# Side-chain choices in a nanobody against ribosome silencing factor

The target was ribosome silencing factor from Vampirovibrio.

Target sequence: MTQTPQNTMSAFELAVLAANLAEAKKASETLVLDTGKVSYLADYFVICTGDSPAQIRTIADEIDKAFRKHGQVRIGSELDKTYRWCLLDYGDVVIHVMHRNEREFYQLENFWSHANVVAPEKWLNRSLPEAS

Starting nanobody, numbered sequentially: QVKLQESGGGLVQPGGSLRLSCASSVPISSINVMGWYRQAPGKQRELVAGIILRRTIVYADSVKGRFTISRDDAKNTVFLQMNSLTTEDTAVYYCNAKDSPNDEFKEYWGQGTQVTVSS

Nothing was measured in the laboratory; all structures and binding effects here are computed predictions.

## Contacts across the CDR loops

The first candidate, N32->T/R54->S, ranked lower than the starting design, which remained the baseline. In CDR1, threonine still lay against target W85 and Y106 but lacked the asparagine's hydrogen bond to Y106. In CDR2, serine gave up the arginine's salt bridge to target E78 and found no lasting partner. Either loss could have contributed.

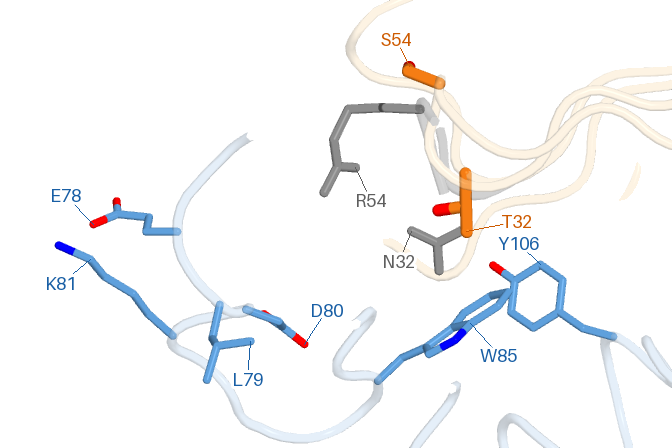
N32->T/R54->S near target E78, W85 and Y106, with old side chains in gray, new ones in orange and target residues in blue. Each close-up shows one of several predicted models, with close polar atoms joined by dashes; only those that persist from model to model count as bonds in the text.

R54->Y alone left predicted binding about the same and was not kept. The salt bridge to target E78 again disappeared, but the tyrosine settled against target L87. This suggested that the bridge was dispensable, at least when a nonpolar contact replaced it.

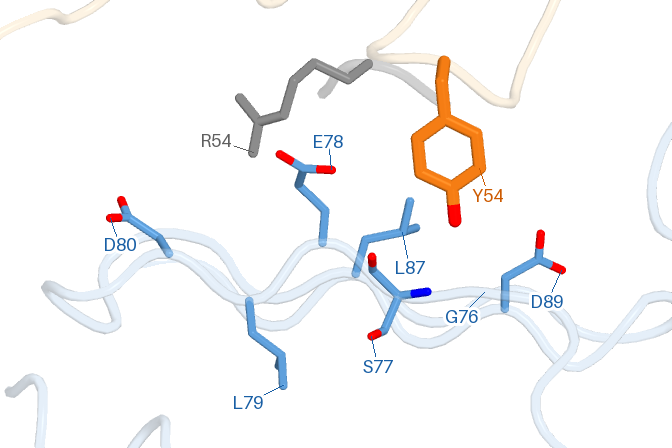
R54->Y beside target E78 and L87.

In CDR3, D103->Y/F105->L was predicted to bind worse. Tyrosine touched target R84 but could not pair with its charge as aspartate had. Binder F105 had spanned the target's helical residues N101, E102 and F105, whereas the smaller leucine reached only target F105. Both substitutions thus had a plausible cost.

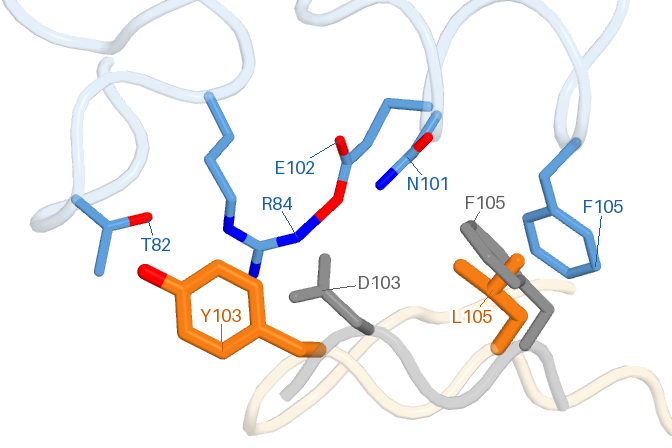
D103->Y/F105->L with target R84, N101, E102 and F105.

The substitutions V33->N/D99->I were expected to hurt. In CDR1, V33 had nestled among target W85, Y106 and F111, and asparagine retained only Y106. Position 99 in CDR3 grazed the target with either side chain. A polar amide facing aromatic rings was the more visible problem, although it was not tested alone.

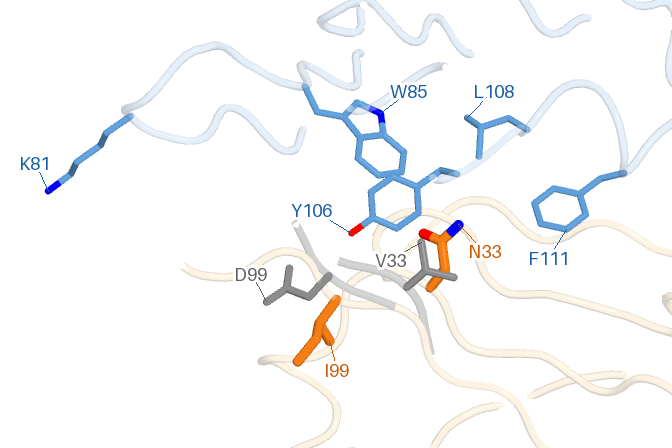
V33->N/D99->I near target W85, Y106 and F111.

Shortening two CDR2 residues with L53->T/R55->G lowered the ranking. Binder L53 had covered target E78, D80, W85 and L87, of which threonine kept only W85. Binder R55 had stretched along the target's strands, forming a salt bridge with D89 and a hydrogen bond to the backbone of I75. Glycine replaced none of this, so the loop probably lost much of its hold on the sheet.

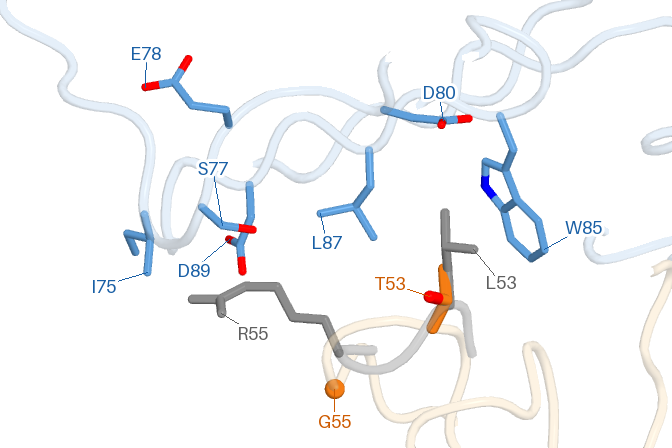
L53->T/R55->G against target I75, E78, W85, L87 and D89.

## The aromatic patch and its neighbors

The candidate V33->R/S100->R also ranked below the baseline. Binder R33 lost valine's contact with target W85 and brought a charge into an aromatic patch. In CDR3, R100 formed a salt bridge with target E102, but it gave up serine's hydrogen bonding to target Y106 and approached the like charge of target R84. The new ion pair apparently could not offset these costs.

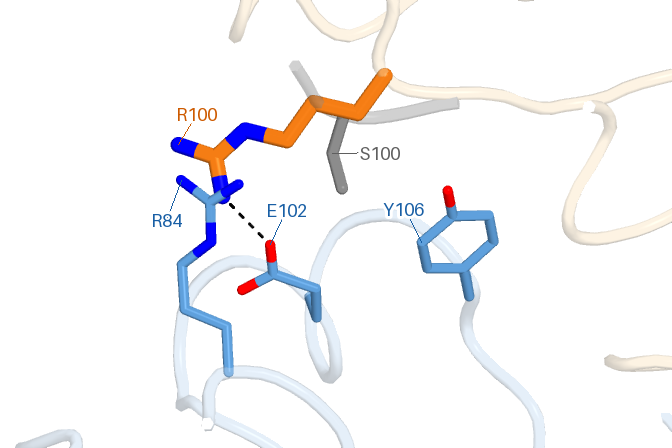
S100->R among target R84, E102 and Y106.

V33->I/K98->M was predicted to bind better and became the baseline. The partners were unchanged: binder residue 33 met target W85, Y106 and F111, while residue 98 in CDR3 met target F105 and Y106. Isoleucine may have filled the space more fully, and methionine offered the rings a flexible chain without lysine's charge. Their separate contributions could not be resolved.

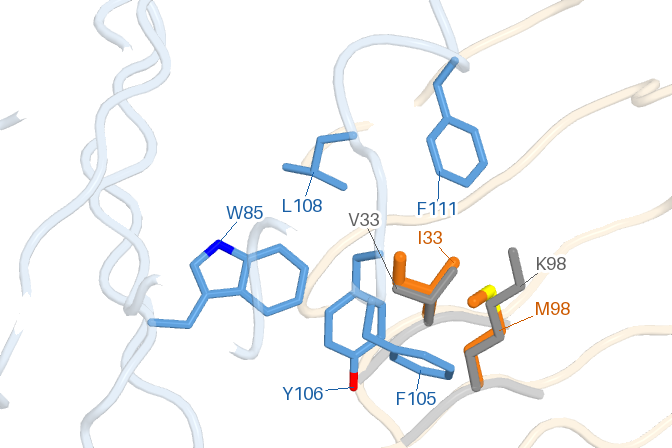
V33->I/K98->M with target W85, F105, Y106 and F111.

The single CDR2 substitution V58->A ranked higher and was carried forward. Alanine touched target F111 and W112, just as valine had. Some contacts elsewhere were lost, including that of binder L53 with target D80, so the contacts did not explain the gain. One possibility was that a methyl group fitted more comfortably against the bulky rings.

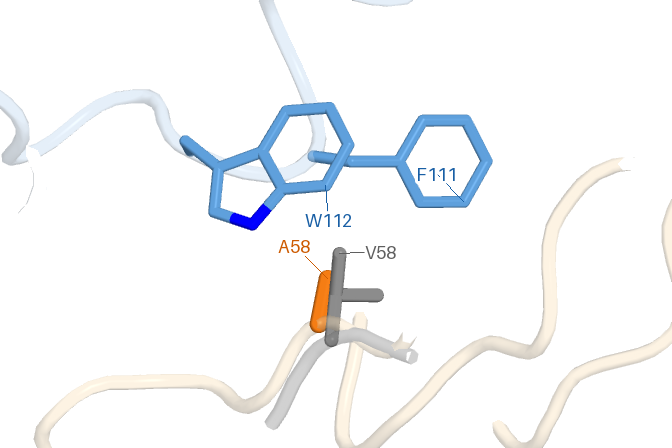
V58->A beside target F111 and W112.

With I52->G/L53->R in CDR2, the nanobody was predicted to bind far worse. No reliable bound arrangement emerged, leaving only the old contacts to interpret. Binder I52 had sat among target W85, L108, F111 and W112, and L53 had rested on target E78, W85 and L87. Removing one hydrophobic side chain and charging its neighbor probably disrupted the center of the interface.

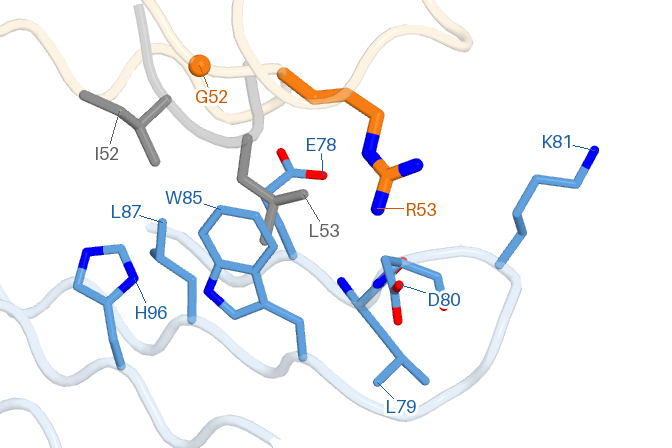
I52->G/L53->R laid onto the baseline's pose, near target E78, W85 and L87.

L53->V/S100->I ranked far lower as well, and its placement on the target was too uncertain to assign contacts. Valine may have been too short to reproduce leucine's reach across target E78, W85 and L87. Binder S100 only brushed target E102 and Y106 in this baseline, but a bulky, branched replacement could also have disturbed CDR3.

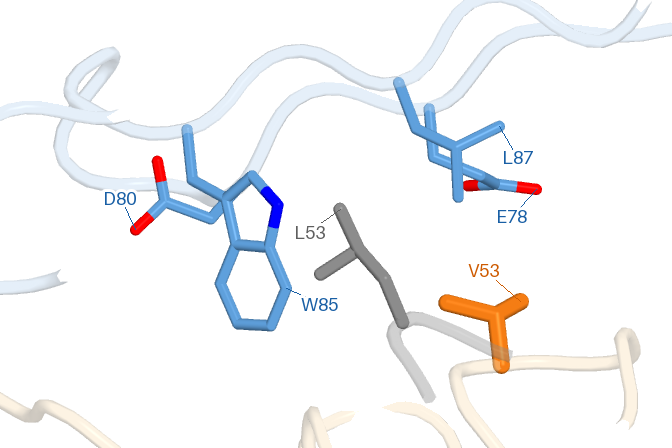
L53->V superimposed on the baseline's pose, with target E78, D80, W85 and L87.

## CDR3 and the target's helical face

Combining I57->L/F105->M was expected to hurt binding. In CDR2, I57 had leaned on target L41, whereas leucine only skimmed that region. Methionine at binder position 105 preserved the contacts with target N101, E102 and F105. The structures therefore pointed tentatively to the altered branching at position 57.

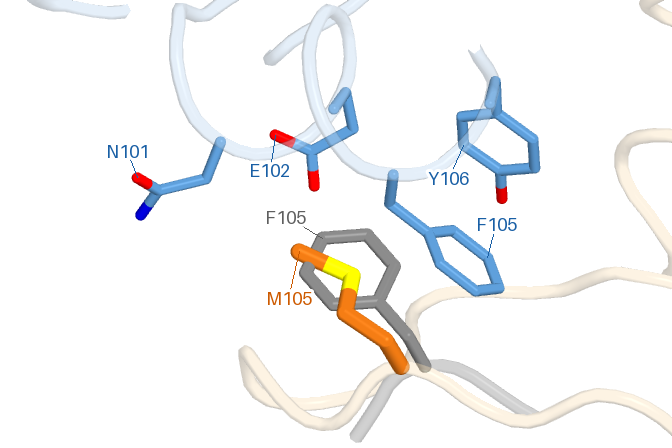
F105->M facing target N101, E102, F105 and Y106.

D99->W produced a lower-ranking candidate. Despite its size, tryptophan made no more than the glancing contact that aspartate had made with target F105 and Y106. Over in CDR2, binder R55 lost packing against target L87 and D89. The effect may have been indirect, through the shape of CDR3 or the seating of the nanobody.

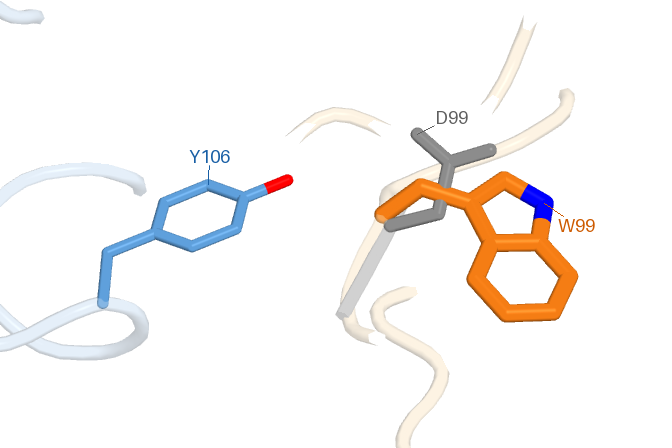
D99->W near target Y106.

Tested alone, F105->M ranked about level with the baseline and was not adopted. Methionine stayed against target N101 and F105, though here it missed E102. A long nonpolar chain seemed an adequate substitute for the ring, which strengthened the case that I57->L had caused the decline when the two were paired.

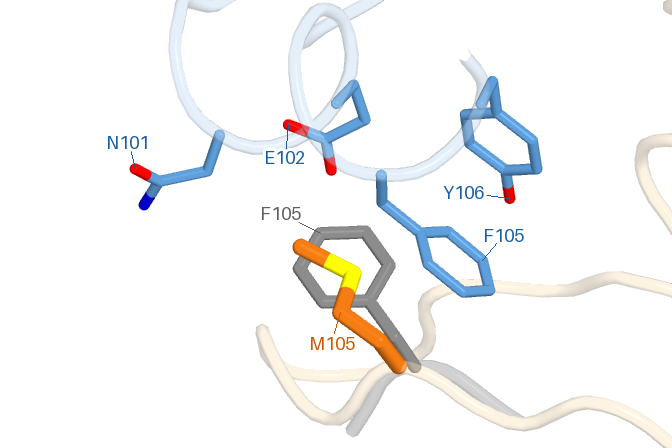
F105->M alongside target N101, E102 and F105.

Predicted binding worsened with I33->M/F105->N. Binder M33 kept target Y106 and F111 but lost W85, as did the neighboring binder N32. Asparagine at binder position 105 gained a hydrogen bond to target N101, yet its packing narrowed to target F105. Poorer shape matching at either site could have outweighed the new bond.

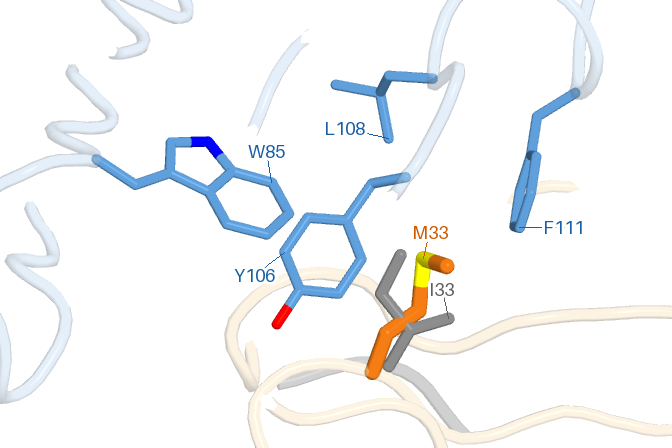
I33->M among target W85, Y106, L108 and F111.

The CDR3 pair S100->H/D103->V ranked lower than the baseline. Histidine engaged the target more than serine had, touching T82 and hydrogen bonding to E102. Valine, however, abolished the salt bridge between binder D103 and target R84. As with D103->Y earlier, losing that charge pair accompanied a decline, although neither candidate isolated it.

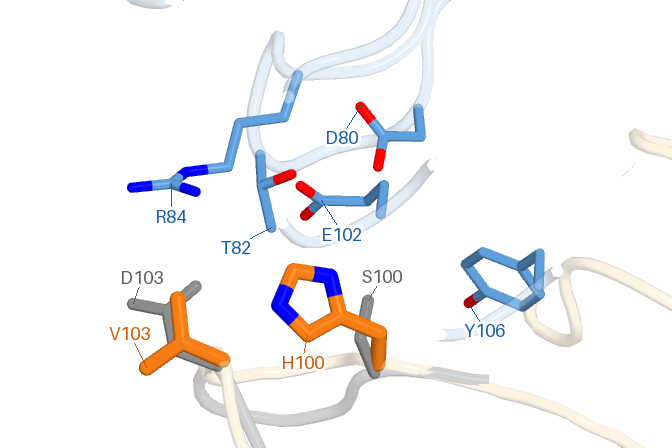
S100->H/D103->V with target T82, R84, E102 and Y106.

## CDR2 and the target's sheet

T56->I/K106->Y was expected to help, and both substitutions entered the baseline. In CDR2, T56 had touched target F45 and W112. Isoleucine kept these and extended to L87 and V94 on the target's strands. Binder position 106 in CDR3 hardly met target F105 before or after, so fuller packing at position 56 was the likelier, though unproven, explanation.

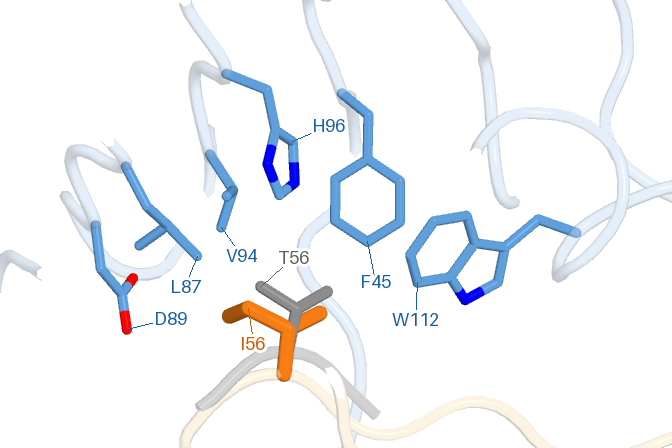
T56->I among target F45, L87, V94 and W112.

At the same positions, I56->D/Y106->F was predicted to bind worse and was set aside. Aspartate formed a hydrogen bond with target H96 and still touched W112, but it lost F45, L87 and V94. The adjacent binder R55 also lost its hydrogen bond to the backbone of target I75. Binder residue 106 remained peripheral, suggesting that the main cost was a carboxylate in a largely nonpolar pocket.

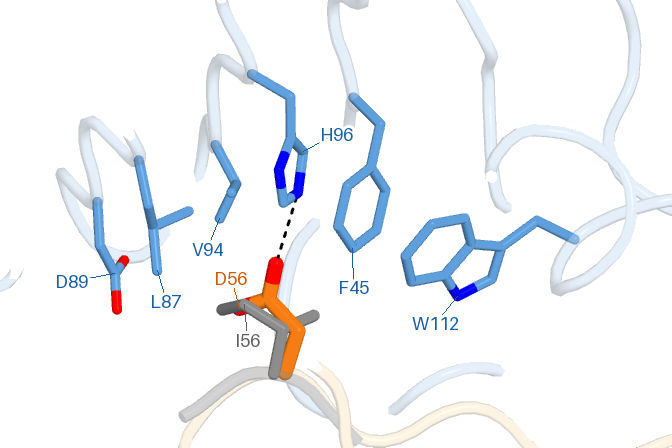
I56->D with target F45, L87, V94, H96 and W112.

## The whole interface

The best design carried V33->I/T56->I/V58->A/K98->M/K106->Y. It ranked far higher than the starting nanobody, and its interface was predicted with confidence.

Final sequence: QVKLQESGGGLVQPGGSLRLSCASSVPISSINIMGWYRQAPGKQRELVAGIILRRIIAYADSVKGRFTISRDDAKNTVFLQMNSLTTEDTAVYYCNAMDSPNDEFYEYWGQGTQVTVSS

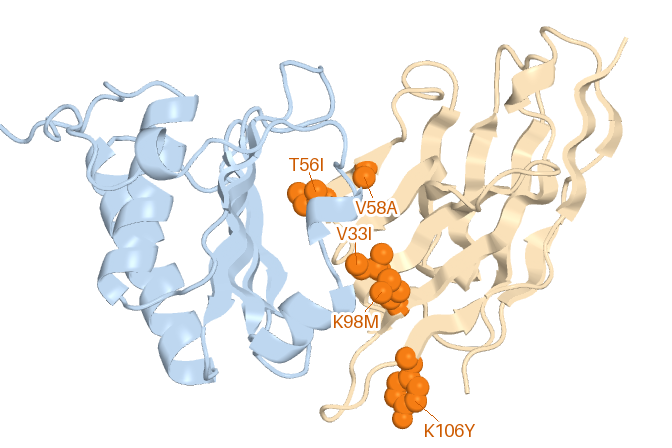
The final complex, with the target in pale blue, the binder in pale orange and side chains that differ from the start as orange spheres.

The predictions favored a binder that covered the target's aromatic and aliphatic surface with closely fitted nonpolar side chains. Binder I33, I52 and L53 surrounded target W85, I56 reached the pocket at target F45, L87 and V94, and M98 lay against target F105 and Y106. Larger was not always better, since alanine outranked valine at binder position 58, opposite target F111 and W112. That was the only gain traced to a single substitution; most other preferences were inferred from pairs.

Around this core, the favored designs kept binder R55 paired with target D89 and binder D103 with target R84, while the small polar N32 and S100 hydrogen bonded to target Y106. There was some freedom at binder position 54, which accepted tyrosine, and at 105, which accepted methionine.

The predictions disfavored candidates with polar or charged residues at binder positions 33 and 56, shortened side chains at 52, 53 or 55, altered branching at 57, or added bulk at 99 and 100. A new hydrogen bond or salt bridge did not rescue candidates that gave up nonpolar packing or an established charge pair along the way.